The target is a BLUF domain-containing protein from Hyphomicrobiales.

Target sequence: MDLIGLTYVSIRRHKPETDPLEELRRIHQQSVRNNPDLGVTGVLLCTKNHYIQFIEGKEQTTLDLFDKIQKDKAHYNVKLRRSSTLDERQFPDWSMNVVYIQSINQALYGYEDPTSDLNPYHLTSDVLFGLLSAGTKQTLCSQLRVA

Starting minibinder sequence: MSKLTAERDEYGDYVLLNNGKVVATIQASGIKLSPEQEKRIIEFAIALYETMLKLRKLVEENQ

Backbone model:
């Protein structure tokens, strides 16, 4: 049985009158219902403007799930950043761990600035995976290079 | 000095607070978690949030 992991980034499709957390609760509930039967585990990081997600499971099942994810209207510009064979699950305890980061700019600047969000399209696949696995491993900062 | 705390909100999710302000939300509505699972999911979210801060800083320093 081949275990694979997929990492993607996407742009969130904002709906003017929808609470972002209510949408994330829907996504989380669907994942909790469906992912155990599929044998899929993973993590979804949500920021104001982006999704960053890692999913893992049996190869064909995980690829089929990714095809469905690409068609979900909650986002667009879905870009697969990493596809790899895994020796072991990285998130074995979670059908999908969903984390929304509301306030990076508040911590850095003392106010929210929507134009200064971290852009995951400009990060390498190693950095993206290191970020998503931060709670399991401490690999992210060692992969950033200073010029 | 930042002080990260976690508490459960009215929807059953966990929120991380930095100096009393919500900085992250971990989806847990409708899920029964053991105390150990609760600790692990909160610790994961703290590590993720702190790593995002470090990454944001490093990106700015290299502009």
């Amino acid at each position: 049985m081949d275990l694979i992991g997929l990492t993607y980034v996407s742009i969130r499709r904002h709906k003017p009158e929808t609470d972002p957390l209510e949408e994330l609760r829907r996504i989380h509930q669907q994942s909790v219902r469906n992912n155990p039967d599929l044998g899929v585990t993973g993590v979804l990081l949500c920021t104001k403007n982006h999704y960053i997600q890692f999913i893992e499971g049996k190869e064909q099942t995980t690829l089929d799930l990714f095809d469905k994810i690409q068609k979900d209207k909650a986002h667009y510009n879905v870009k697969l950043r990493r596809s790899s064979t895994l020796d072991e699950r990285q998130f074995p305890d979670w059908s999908m761990n969903v984390v929304y980061i509301q306030s990076i700019n508040q911590a850095l600047y003392g106010y929210e600035d929507p134009t200064s969000d971290l852009n995951p399209y400009h990060l390498t696949s190693d950095v993206l995976f290191g970020l998503l696995s931060a709670g399991t491993k401490q690999t992210l900062c060692s992969q950033l290079r200073v010029a | 000095m930042s002080k990260l705390t976690a508490e459960r909100d009215e929807y059953g999710d966990y929120v991380l607070l930095n100096n009393g302000k919500v900085v992250a939300t971990i989806q847990a509505s409708g899920i029964k978690l053991s105390p150990e699972q609760e600790k692990r999911i909160i610790e994961f979210a703290i590590a993720l949030y702190e790593t995002m801060l470090k990454l944001r800083k490093l990106v700015e320093e290299n502009q």

All structures and outcomes here are computed, not measured, with each effect inferred by comparing predicted interfaces.

After E43S, the binder is predicted to hold the target about as tightly as the starting design, our initial template. Position 43 lies in the binder's helix, where neither glutamate nor serine makes a steady contact with the target. Removing the charge seems to matter little, and the template stays as it is.

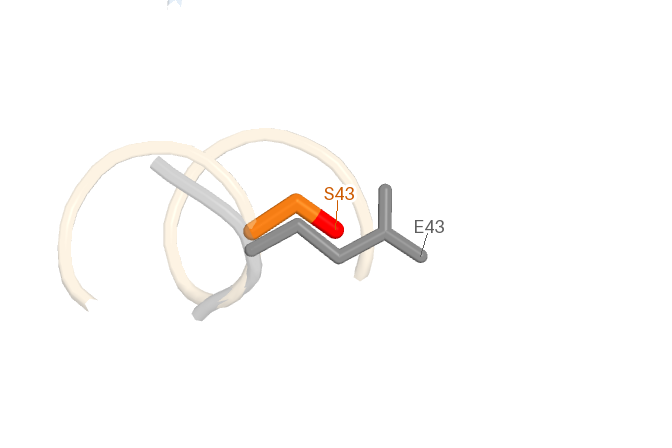
E43S, with no target residue near enough to draw; in the close-ups, old side chains are gray, new ones orange and target residues blue. Only one of the repeated predictions is pictured each time, with dashes for its possible hydrogen bonds; a bond that most other predictions lack is treated as absent in the text.

Following T51D and R56E, the binder is expected to bind far less tightly, and the pair is dropped. In the template's helix, Thr51 rests against the target's Leu131, Ala134 and Leu140, while Arg56 lies along the target's Ile104, Leu108 and Leu118 and hydrogen-bonds to its Ser116. The variant cannot be placed reliably on the target, so there are no new contacts to read. Putting carboxylates against such a greasy surface is plausibly costly, but either substitution could be responsible.

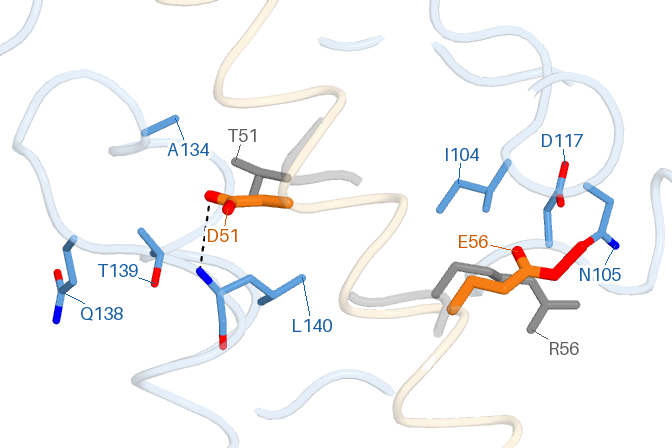
R56E and T51D, with target residues including Ile104, Asn105, Asp117, Ala134 and Leu140.

Taken alone, Q27I is predicted to bind the target more tightly than the template. Position 27 sits in the loop after the binder's third strand, against the target's Leu24, Arg25, His28 and Val98. Isoleucine keeps all these neighbours, along with the main-chain hydrogen bonds to His28 and Val98, but gives up the glutamine's bond to the Arg25 backbone. I take this to mean that the partly hydrophobic niche values a nonpolar side chain more than that bond. Q27I becomes the template.

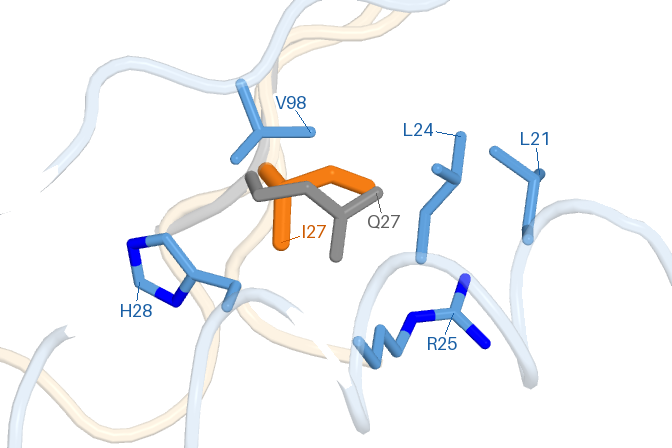
Q27I, with target Leu21, Leu24, Arg25, His28 and Val98.

When A24R is applied, the modelled interaction weakens sharply. Ala24, in the binder's third strand, tucks against the target's Ile101 and bonds through its backbone to the target's Gln102. Arginine reaches the target's Ala107 instead, and the binder shifts, with its Val23 and Thr25 losing main-chain bonds to the target's Gln102–Ser103 segment. A long, charged side chain probably cannot fit where the two chains pair so closely. Alanine stays.

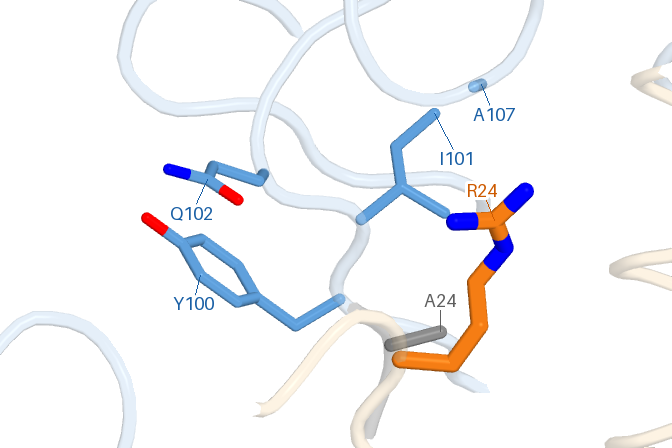
A24R, with target Tyr100, Ile101, Gln102 and Ala107.

I27T and L55I together produce much looser predicted binding than the template, and neither is kept. The binder's Thr27 still meets the target's Leu24, His28 and Val98, but loses contact with Arg25 and the backbone bond to His28. In the binder's helix, Ile55 retains the leucine's target partners, Leu118, Val127 and Leu131, and adds Leu123. The smaller, more polar threonine looks the likelier cause, although a β-branched residue at 55 may also suit the helix less well.

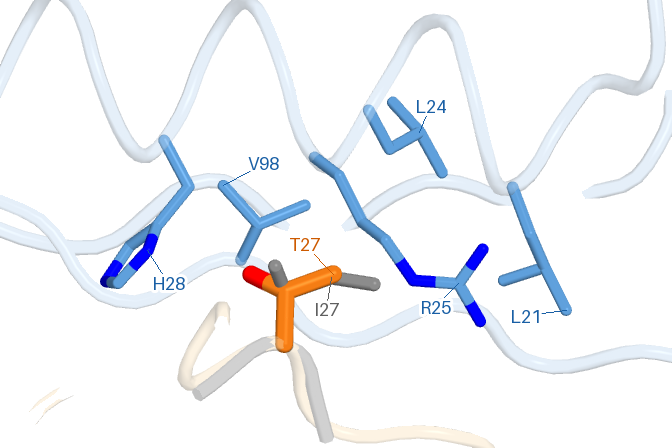
I27T, with target Leu21, Leu24, Arg25, His28 and Val98.

The variant with K21I and I26K seems, by prediction, to bind less strongly than the template. Both positions are in the binder's third strand, and 21 has no steady target contact with either side chain. Ile26 only grazes the target's Asn97 to Val99, whereas Lys26 lies against its Trp94 and Asn97. Meanwhile the binder's Val23 loses a main-chain bond to the target's Ser103, and Ala24 comes off the target's Ile101. The strand may be less well seated, and the template is unchanged.

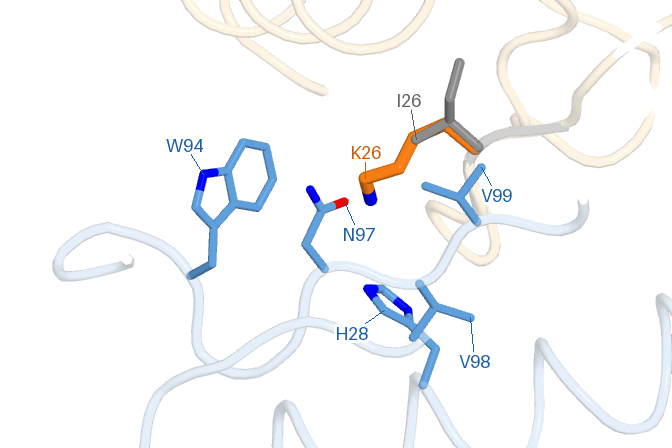
I26K, with target His28, Trp94, Asn97, Val98 and Val99.

After L55R and R56F, the binder's computed hold on the target is looser than the template's. The binder's Phe56 keeps the arginine's contacts with the target's Ile104 and Leu118 and adds Leu108. Next door, however, Arg55 touches only Val127 of the hydrophobic patch that leucine covered, and the binder's Val59 also leaves the target's Leu118. I suspect the charge at 55, though the pair does not separate the effects. Both are set aside.

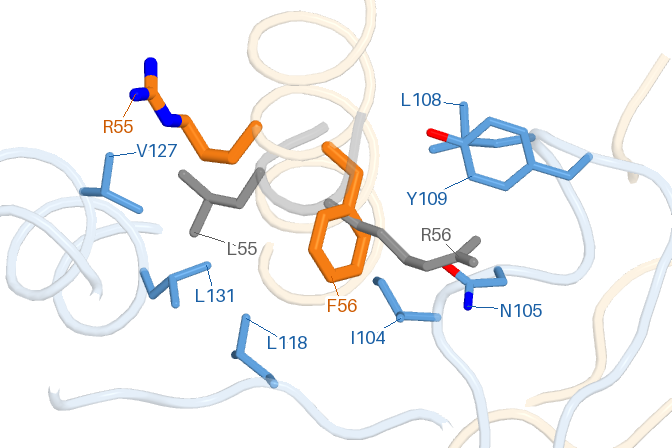
R56F and L55R, with target residues including Ile104, Leu108, Leu118, Val127 and Leu131.

Following F44H and L55N, the binder is predicted to bind less tightly, so the template stands. Phe44, in the binder's helix, fills a site formed by the target's Val43, Phe91, Asn97, Val99, Leu132 and Gly135. Histidine leans toward the target's Trp94 and Thr136 instead, and hydrogen-bonds to Asn97 and the Leu132 backbone. The binder's Asn55, like the arginine before it, keeps only the target's Val127. Hydrophobic contact is lost at both positions, and the new bonds evidently do not cover the combined cost.

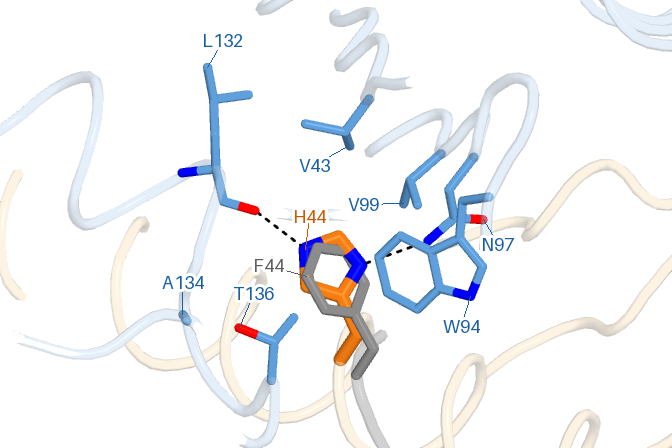
F44H, with target residues including Val43, Trp94, Asn97, Leu132 and Thr136.

Taken as a pair, L53M and E60Q may well leave binding as tight as the template's, according to the prediction. In the binder's helix, Leu53 touches the target's Ile104 and methionine does not, while position 60 has no steady contact either way. Some backbone bonds from the binder's third strand also drop out with no evident penalty, so their loss alone is a poor guide to the outcome. The template is retained.

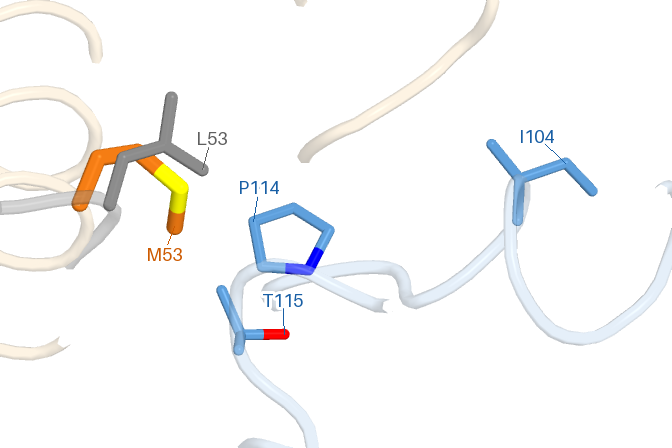
L53M, with target Ile104, Pro114 and Thr115.

When F44H and L48M are applied, the predicted interaction strengthens. The binder's His44 again hydrogen-bonds to the target's Asn97 and the Leu132 backbone, this time staying against Val43. One helical turn along, Met48 keeps the leucine's contacts with the target's Val99 and Leu131 and exchanges Leu45 for Leu132. The binder's Ala45 also settles onto the target's Val99. Flexible methionine may supply packing that the smaller ring gives up, while histidine satisfies the site's polar groups. Neither is tested alone, but the contrast with the previous histidine variant suggests that the accompanying substitution matters. Both enter the template.

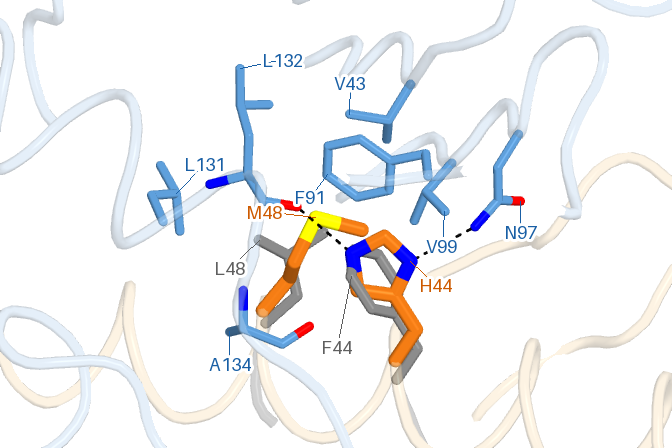
F44H and L48M, with target residues including Val43, Asn97, Val99, Leu131 and Leu132.

R56Y in the binder produces modelled binding equivalent to the template's. Here Arg56 lies on the target's Ile104 and hydrogen-bonds to its Asn105. Tyrosine loses that bond but spreads over the target's Ile104, Leu108, Tyr109, Ser116 and Leu118. Broader packing apparently just balances what arginine offers, and the template keeps Arg56.

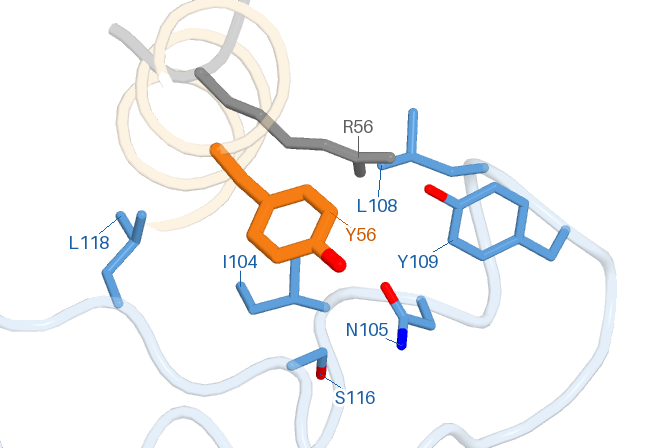
R56Y, with target Ile104, Asn105, Leu108, Tyr109, Ser116 and Leu118.

It seems from the prediction that the variant with T25S and L55Y binds less strongly than the template. In the binder's third strand, Ser25 preserves the main-chain bond to the target's Tyr100 but, lacking threonine's methyl group, no longer touches the target's Leu21. The binder's Tyr55 meets the same target residues as leucine, Leu118 and Val127, so its extra bulk gains no new partner. Lost packing and weaker strand propensity at 25 could explain the result, as could a poorer fit at 55. Neither is adopted.

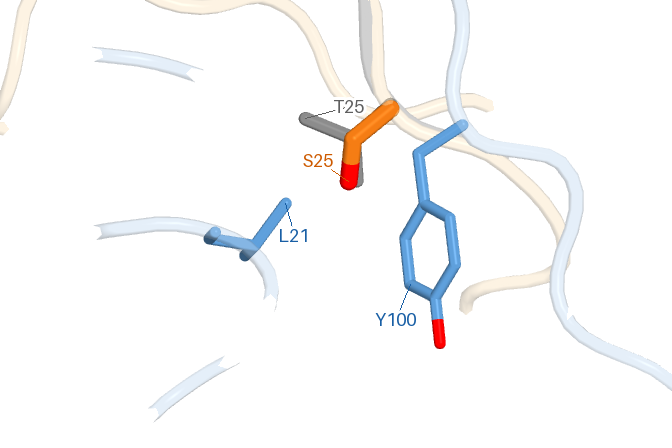
T25S, with target Leu21 and Tyr100.

After I26Y and I27L, the binder is expected to hold on about as tightly as the template does. The binder's Leu27 occupies the same niche as isoleucine, which fits a preference for a sizeable aliphatic group there. Its Tyr26 packs against the target's Asn97 and Val99 and hydrogen-bonds to Asn97, while its His44 loses its own bond to that asparagine. One contact may simply replace another, and the template does not change.

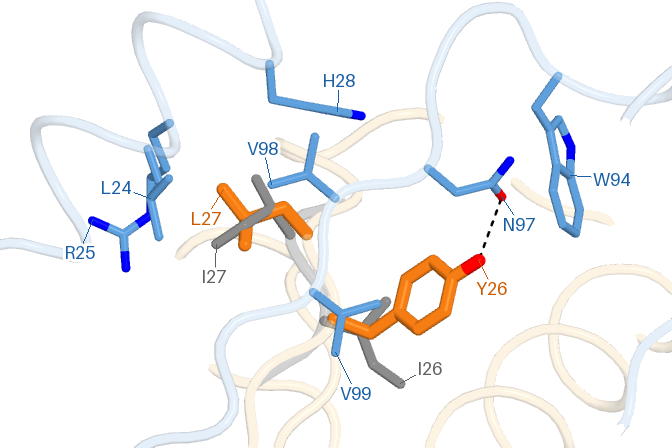
I27L and I26Y, with target residues including Leu24, Arg25, His28, Asn97, Val98 and Val99.

Following E43D and T51E, predicted binding stays level with the template, which is kept. Binder position 43 still has no steady target contact, and Glu51 rests on the target's Leu131 as threonine did. An acid is therefore tolerable at 51 in this setting, perhaps because glutamate is long enough to pack with its methylenes and hold its charge clear. The earlier loss with T51D and R56E may owe more to the shorter aspartate or to the acid at 56.

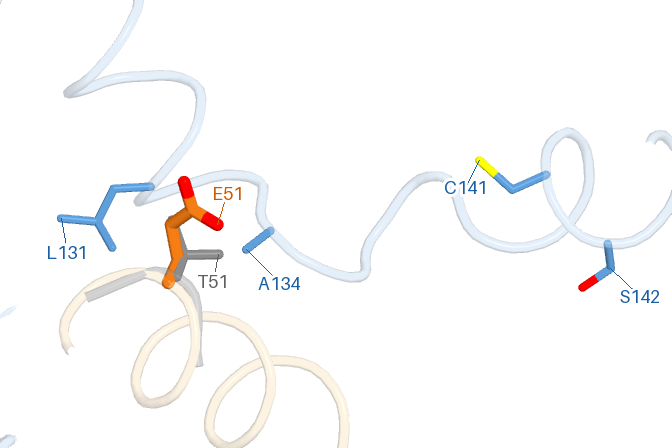
T51E, with target Leu131, Ala134, Cys141 and Ser142.

Taken together, Y49F and L53P are predicted to bind far less tightly than the template, and are discarded. In the template's helix, Tyr49 lies on the target's Ile101 and Ile104, and Leu53 also touches Ile104. In the variant the binder shifts: Phe49 meets the target's Ala107, Pro53 has no steady contact, and the binder's Val23 loses its main-chain bond to the target's Gln102. Proline cannot donate a backbone hydrogen bond and probably distorts the helix, although the missing tyrosine hydroxyl may contribute.

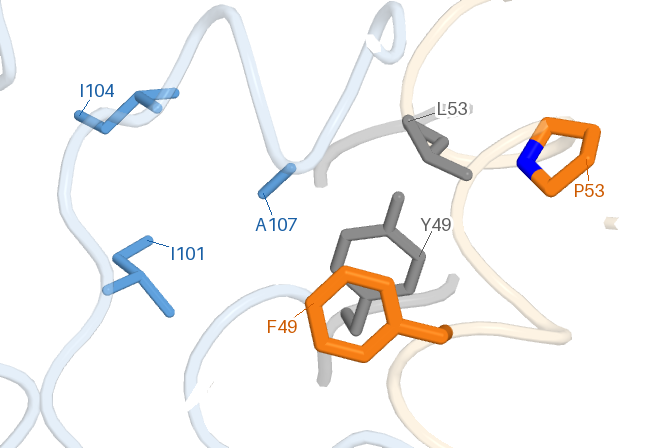
Y49F and L53P, with target Ile101, Ile104 and Ala107.

When S29N and E43S are applied, binding is predicted to strengthen. Ser29, in the binder's loop, only brushes the target's Arg25 and His28. The longer asparagine packs against Arg25 and hydrogen-bonds to both its backbone and His28, while the binder's Ser43 has no steady contact. Since E43S alone made little difference on the starting design, Asn29 is the likelier source of the gain. Both are carried forward.

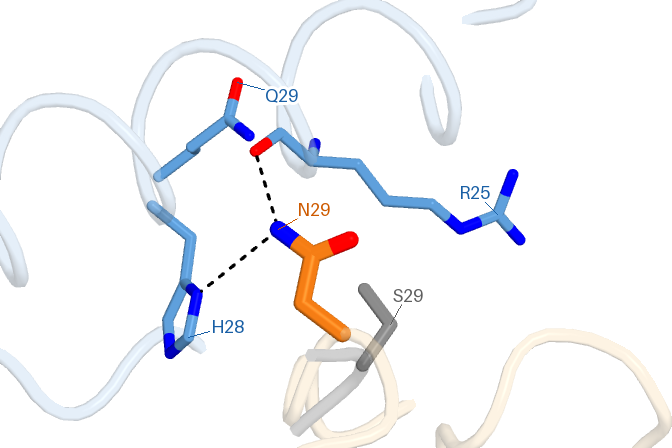
S29N, with target Arg25, His28 and Gln29.

That variant is the best design of the run. It carries Q27I, S29N, E43S, F44H and L48M, has a confidently modelled interface, and is predicted to bind far more tightly than the starting design.

Final sequence: MSKLTAERDEYGDYVLLNNGKVVATIIANGIKLSPEQEKRIISHAIAMYETMLKLRKLVEENQ

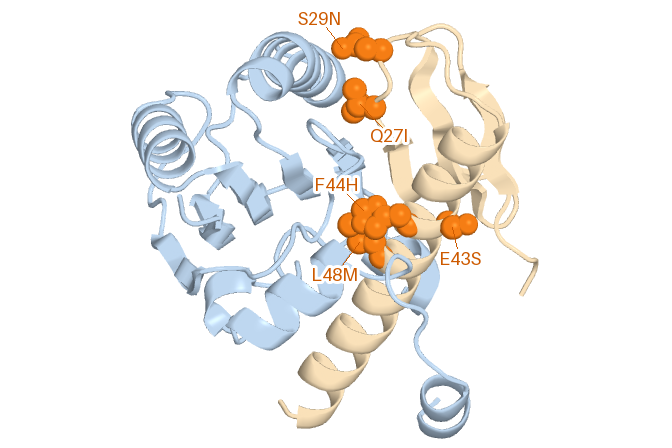
The final complex, with the target pale blue, the binder pale orange and the side chains that differ from the start as orange spheres.

For this target, the predictions favor a binder strand paired closely with the target's Val98 to Gln102, with small Ala24 and with Thr25 reaching the target's Leu21. In the following loop, they favor isoleucine or perhaps leucine at 27, against the target's Leu24 and Val98, and an amide at 29 that bonds to its Arg25 and His28. The binder's Tyr11 and Asp13 also engage Arg25, through packing and a salt bridge, though neither was varied.

Along the binder's helix, the predictions favor His44 together with Met48, combining hydrogen bonds to the target's Asn97 and Leu132 with packing on its Val99 and Leu131. The binder's Tyr49, Met52 and Leu55 cover the hydrophobic surface formed by the target's Ile101, Ile104, Leu118 and Val127. Binder position 56 accepts arginine or tyrosine, 51 tolerates glutamate, and 43 appears permissive. The clearest thing to avoid is a long, charged side chain at 24. On the evidence of paired substitutions only, the predictions also argue against threonine at 27, lysine at 26, serine at 25, proline at 53, acids at both 51 and 56, and replacing Leu55, since every variant that did so has weaker computed binding.